# Mutating an antibody against an anti-sigma factor antagonist

The target is an anti-sigma factor antagonist from Chloroflexota: MMNIDVEHPQSGQVVVRPHGRVDADSAQDLKEKLHEIAQTGAEYVVVDLKSVDFIDSSGLSALVSGLKALRKHGGVLNLSQPQTQALTALRLTMLDRVFPIFLSVEEALNEGDLLKP

The starting antibody Fv, numbered sequentially along each chain, is: VH: EVQLQESGPSLVKPSQTLSLTCSVTGDSNNSGYLSWIRKFPGNKLEYMGYIINGELLFYHPSLKSRISITRDTSKNQYYLQLNSVTTEDTATYYCARGQLAYWGQGTSVTVSS VL: DIVLTQSPATLSVTPGDSVSLSCRASQSIDNALHWYQQKSHESPRLLIKYAKKLASGIPSRFSGSGSGTDFTLSINSVETEDFGMYFCQQPFILPYTFGGGTKLEIK

Co-folded model of the target and the binder:
Amino acid sequence: MMNIDVEHPQSGQVVVRPHGRVDADSAQDLKEKLHEIAQTGAEYVVVDLKSVDFIDSSGLSALVSGLKALRKHGGVLNLSQPQTQALTALRLTMLDRVFPIFLSVEEALNEGDLLKP
Amino acid sequence: EVQLQESGPSLVKPSQTLSLTCSVTGDSNNSGYLSWIRKFPGNKLEYMGYIINGELLFYHPSLKSRISITRDTSKNQYYLQLNSVTTEDTATYYCARGQLAYWGQGTSVTVSS
Amino acid sequence: DIVLTQSPATLSVTPGDSVSLSCRASQSIDNALHWYQQKSHESPRLLIKYAKKLASGIPSRFSGSGSGTDFTLSINSVETEDFGMYFCQQPFILPYTFGGGTKLEIK
């Protein structure tokens, strides 16, 4: 079972921090966590990749599945702090065109609809 | 509330470089995520690219050889450079926050000899 | 690139009419479709996020529907301040793309 930390900085905001490898053995854990969060109606989700040292196609598929689940009610899934391997994997699969990527969790939480009128 | 304002020349000659500035105010959060968009005569909008925190870049493939987006964090300003312009680069240029919820007022640029 | 096709190009109506504007994507984009209004000499204003979610400060006469490839912006009882251009935009995959616009004008 993968270690996944979850924080709720404000109402409607969720930060998800998977640790270690996100691969065929662990991707299902991340996918289930993201779907669980989507079912709560979370509006702004950041998956922080700072502690992810490896991600493969299974892990990337989990992220896409989580994004689709959040989009069903207008939620957003942003990525933060990918290590070199994860950033390379995102770019090679062109998923860096799908997920907004930030260099800090704070910036990922502040972008877009987090700003009130 | 975040406010964005574009500035730069309104007239540029063909083959020159178009240089624009986006000044951001009211942004206590400072996401560092800034997009450039342009609107051609005839109301066609084109997403040009973004910069995130001075390091992550995306450029529209059709512009990749000519475009540069940079940031000055001390002034909270972002810059667009478009090299080797032609009359087809005549447009209104906008900066916007990365998810395009907040747009500047736009600056009109004509490329003409 | 994902092509967004808006129809009609122009829609002429009398204030009080209810109208619908169409946006069709060249491939499925799930619910990832935003709607903007742009009046003459103004910047675009976000109306609808993710197909259906009303942006902050937008009147409830605006609503959005659809998913996949077919999307609709509806205005119930058009007011005089609603005339202008309407654009759809996909935030599904880079490069982000816009529809060609629908001009809503007074009849």

All structures and binding outcomes here are computed, and none is measured.

## Step 1: heavy Q99N

The starting design is our first template. In CDR-H3, heavy Q99 rests against target E111 and hydrogen-bonds to it through the backbone. What happens when its side chain is shortened?

Prediction: Q99N comes out far behind, with no reliable placement on the target. Asparagine keeps the amide but may lack the reach.

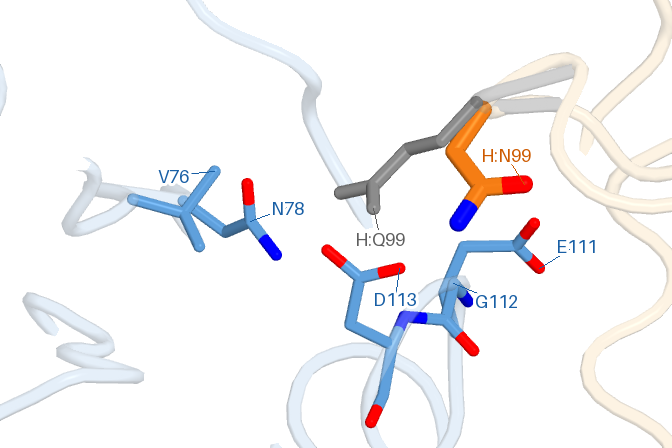
Heavy Q99N overlaid on the template's pose near target E111, with the old side chain gray, the new one orange and target residues blue. Only one of the repeated predictions is pictured each time, with dashes for its possible hydrogen bonds; the description keeps to bonds found in a majority of the models.

## Step 2: heavy S31D

Heavy S31, in CDR-H1, touches and hydrogen-bonds to target E111. Can aspartate take its place?

Prediction: Affinity is much lower in the model, and the binding mode is uncertain. A carboxylate probably repels the glutamate.

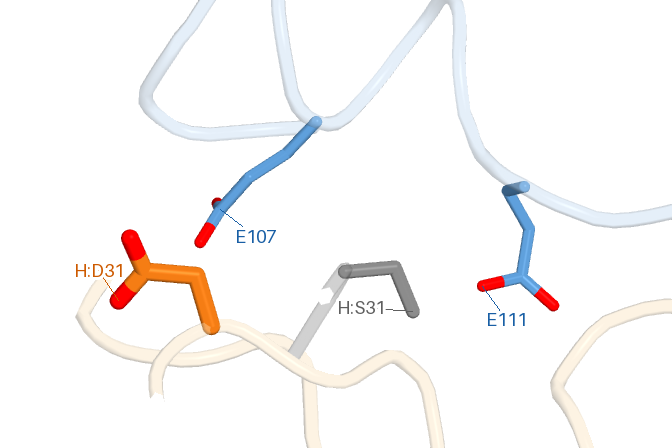
Heavy S31D overlaid on the template's pose near target E107 and E111.

## Step 3: heavy S31T

What about threonine, which keeps the hydroxyl that serine offers target E111?

Prediction: S31T also falls far behind, without a settled pose. Charge cannot explain this, so the site may have little room beyond serine.

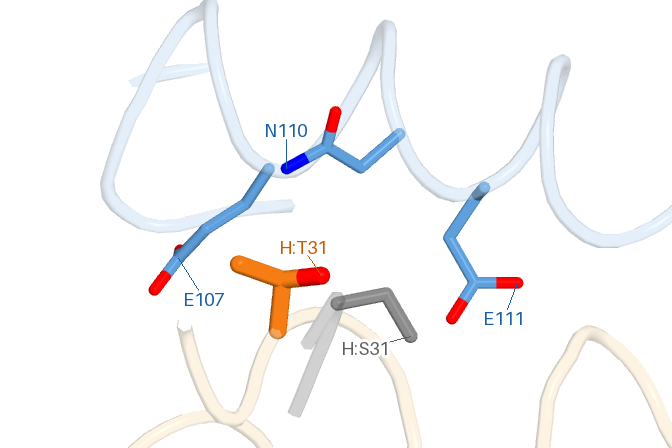
Heavy S31T beside target E107, N110 and E111.

## Step 4: light I93W

Light I93, in CDR-L3, lies against target helix residues R97 and V98. How does a large aromatic fare?

Prediction: I93W comes out behind. Tryptophan touches the same residues and heavy I52 gains target I101, but heavy L56 and Q99 lose their packing on target L103 and E111. The bulk may shift the antibody.

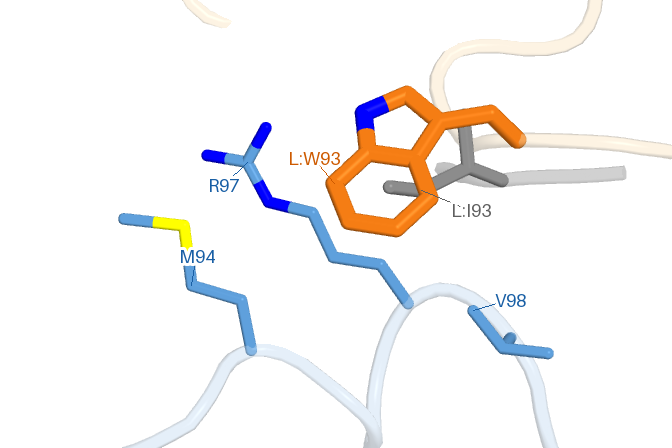
Light I93W beside target R97 and V98.

## Step 5: light F92G

Light F92 leans on target R71. What follows from removing its side chain?

Prediction: Computed affinity drops sharply, and no dependable complex emerges. Glycine probably leaves the arginine uncovered and may loosen CDR-L3.

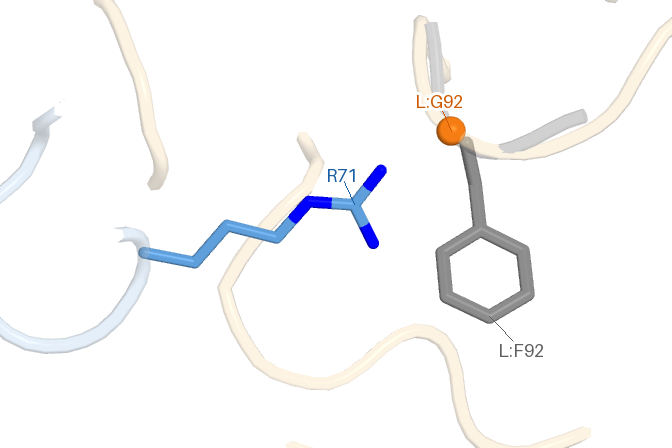
Light F92G beside target R71.

## Step 6: light L94R

Light L94 packs against target R97, and their backbones hydrogen-bond. Does arginine suit this spot, with target D96 nearby?

Prediction: L94R lands far behind and cannot be placed with confidence. Repulsion from R97 may outweigh any attraction to D96.

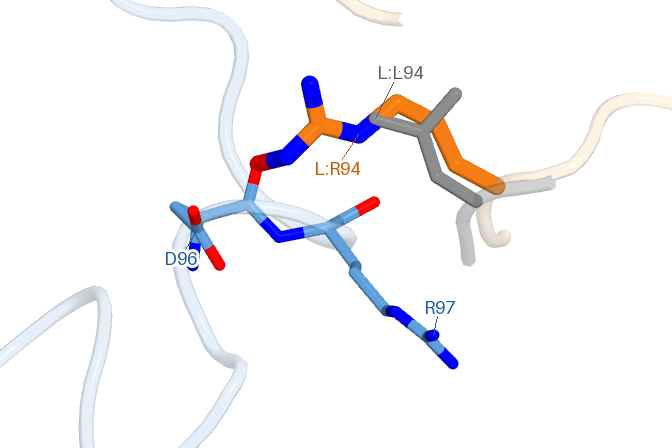
Light L94R beside target D96 and R97.

## Step 7: light I93V

Return to light I93, against target R97 and V98. What if it loses a carbon?

Prediction: Expected affinity is far lower, and the pose is in doubt. With tryptophan also behind, the site seems to need isoleucine's particular size.

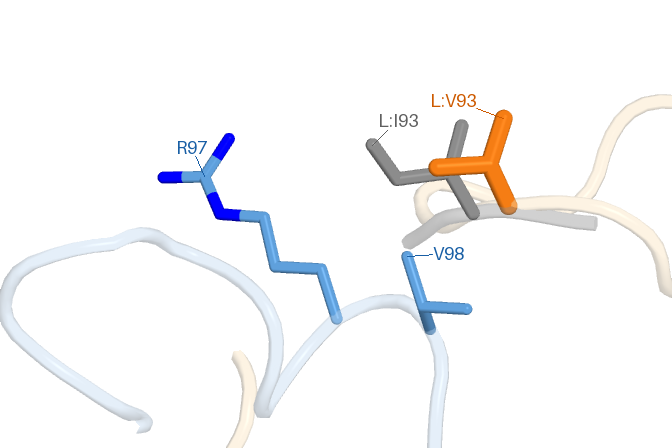
Light I93V beside target R97 and V98.

## Step 8: heavy Q99H

Can histidine's polar ring stand in for heavy Q99 against target E111?

Prediction: Q99H trails the template by a wide margin, with no convincing pose. Like asparagine, histidine may lack glutamine's flexible reach.

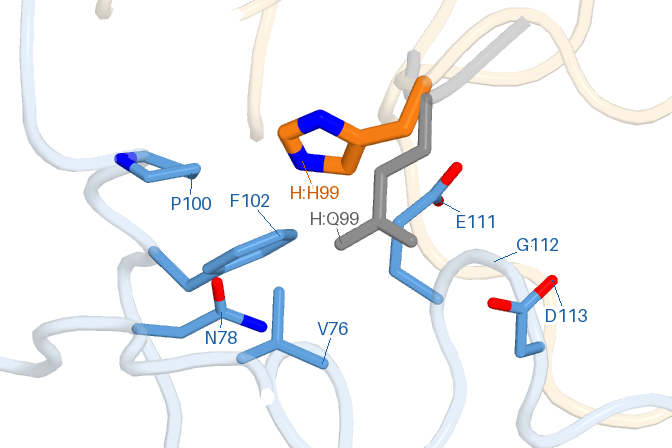
Heavy Q99H overlaid on the template's pose near target F102, E111 and D113.

## Step 9: heavy R97N

Heavy R97, at the base of CDR-H3, only grazes target E111. What does a short, neutral residue do here?

Prediction: R97N finishes far behind, its placement unresolved. So faint a contact hardly explains this; arginine may support the loop or attract this acidic region.

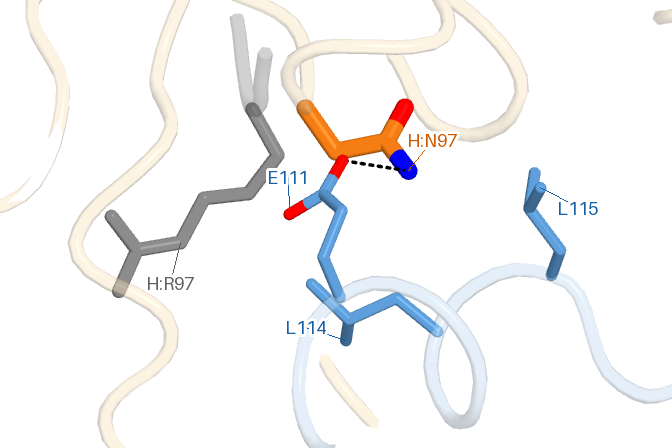
Heavy R97N beside target E111, L114 and L115.

## Step 10: light D30W

Light D30, in CDR-L1, just brushes target K68. Is a broad ring preferable to an acid?

Prediction: Modelled affinity is much lower, with no trustworthy pose. Aspartate's charge probably complements target K68 and R71, and tryptophan may crowd them.

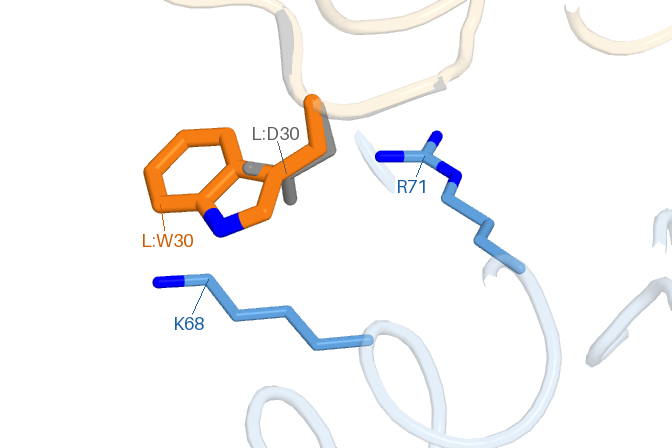
Light D30W overlaid on the template's pose near target K68 and R71.

## Step 11: heavy I52Y

Heavy I52, in CDR-H2, sits against target loop residue F102. What does a hydroxyl-bearing ring change?

Prediction: I52Y comes out far ahead and becomes the template. Tyrosine packs against target F102, L103 and E107, hydrogen-bonding to E107 and the L103 backbone. It likely suits a greasy patch with a polar edge.

Elsewhere, heavy Y33 bonds to the target I101 backbone, heavy F58 meets target R97, and light D30 meets target R71. Heavy N29 and S31 let go of target N110 and E111, respectively.

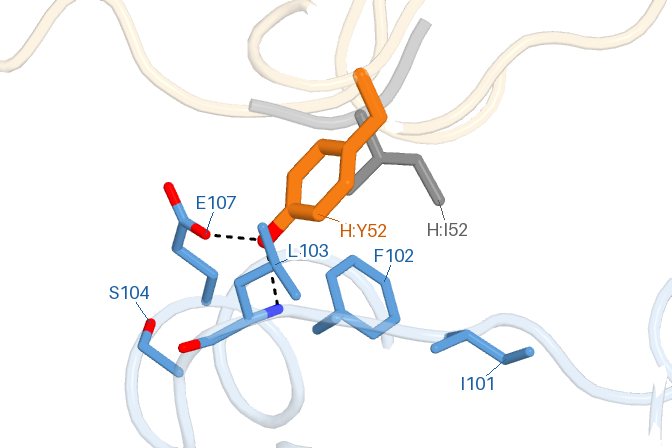
Heavy I52Y beside target F102, L103 and E107.

## Step 12: heavy L56I

In this template, heavy L56 of CDR-H2 touches target I101. Does moving the side chain's branch matter?

Prediction: L56I comes out behind. Isoleucine contacts target L103 instead, suggesting that leucine's shape better reaches I101.

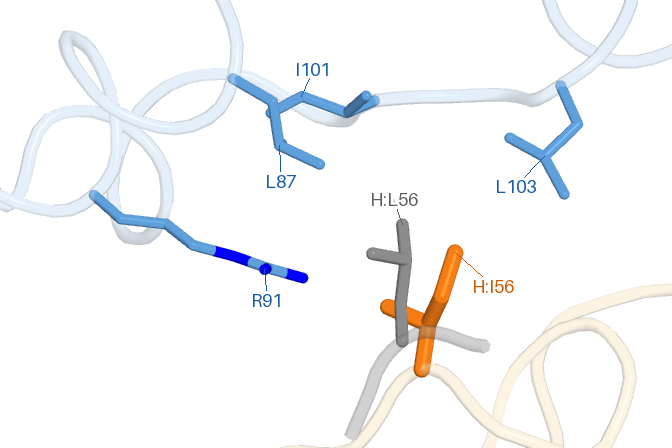
Heavy L56I beside target I101 and L103.

## Step 13: heavy Y52H

Heavy Y52 spans target F102, L103 and E107. Can a smaller polar ring do the same?

Prediction: Computed affinity is lower for Y52H. Histidine keeps the L103 packing and E107 hydrogen bond, but loses the F102 and E107 packing and the L103 backbone bond. Tyrosine's length probably lets it bridge the patch.

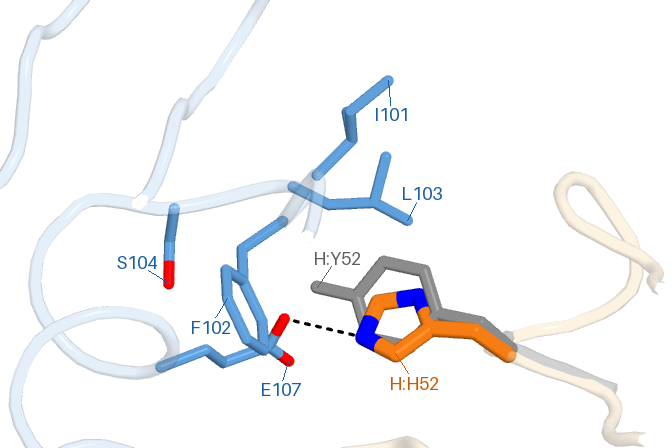
Heavy Y52H beside target F102, L103 and E107.

## Step 14: light A32M

Light A32, in CDR-L1, initially touched target R71 but has no consistent contact in this template. What does a long, flexible side chain do?

Prediction: A32M moves far ahead and is the new template, retaining heavy I52Y. Methionine lies against R71, probably filling space along its hydrocarbon stem. Heavy Q99 gains a hydrogen bond to target E111, and heavy A101 and Y102 reach target L114 and L115, respectively.

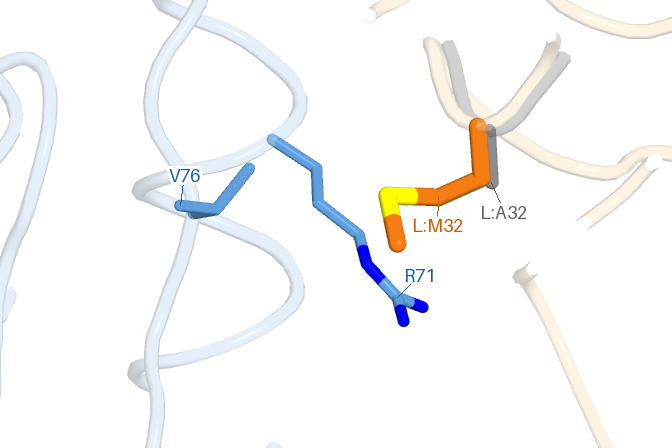
Light A32M beside target R71 and V76.

## Step 15: light M32V

Light M32 rests on target R71. Will a compact, branched residue serve?

Prediction: Expected affinity is far lower with M32V. Valine still touches R71, but heavy Y33 and Q99 lose hydrogen bonds to target E111, and Q99 loses its packing there. Methionine's length may seat the whole antibody in a way alanine and valine cannot.

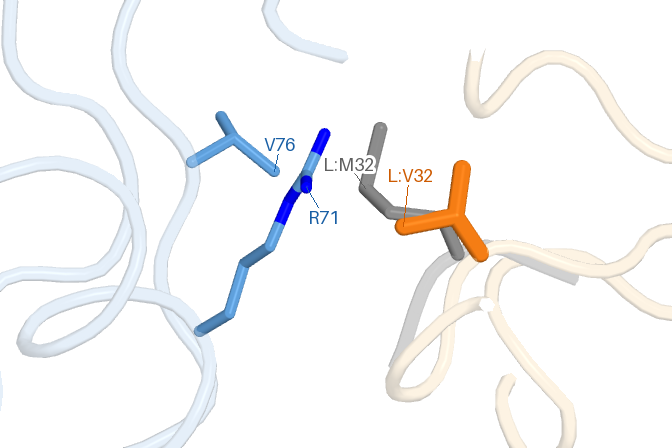
Light M32V beside target R71 and V76.

## The resulting design

The best design combines heavy I52Y and light A32M, with a confidently modelled interface and much higher predicted affinity than the start.

Its sequence is: VH: EVQLQESGPSLVKPSQTLSLTCSVTGDSNNSGYLSWIRKFPGNKLEYMGYIYNGELLFYHPSLKSRISITRDTSKNQYYLQLNSVTTEDTATYYCARGQLAYWGQGTSVTVSS VL: DIVLTQSPATLSVTPGDSVSLSCRASQSIDNMLHWYQQKSHESPRLLIKYAKKLASGIPSRFSGSGSGTDFTLSINSVETEDFGMYFCQQPFILPYTFGGGTKLEIK

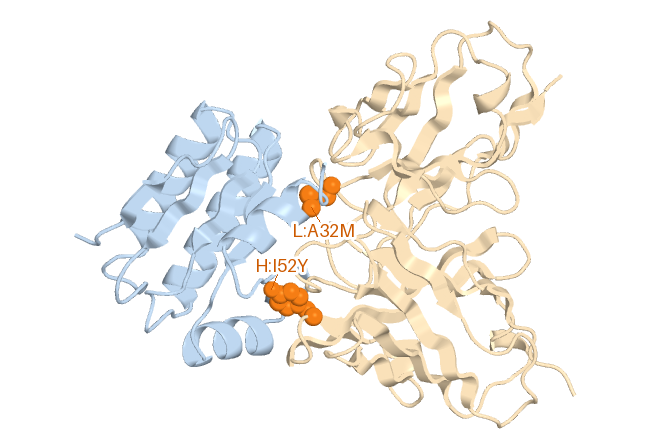
The final complex, with the target pale blue, the antibody pale orange and the changed side chains, heavy Y52 and light M32, as orange spheres.

## What this target wants

On the heavy chain, the predictions favor tyrosine at 52, offering both a ring and a hydrogen-bonding tip to target F102, L103 and E107, with leucine at 56. Near the acidic target E107 and E111, they favor small serine at 31, arginine at 97 and flexible glutamine at 99.

On the light chain, they favor surrounding target R71 with acidic D30, long hydrophobic M32 and aromatic F92. Against target R97 and V98, they favor the medium-sized aliphatic I93 and L94.

They disfavor like charges facing each other, tryptophan at light 30 or 93, and smaller replacements for side chains that already pack. Even conservative mutations, such as heavy S31T and light I93V, lower predicted affinity sharply, so shape appears to matter as much as chemical class.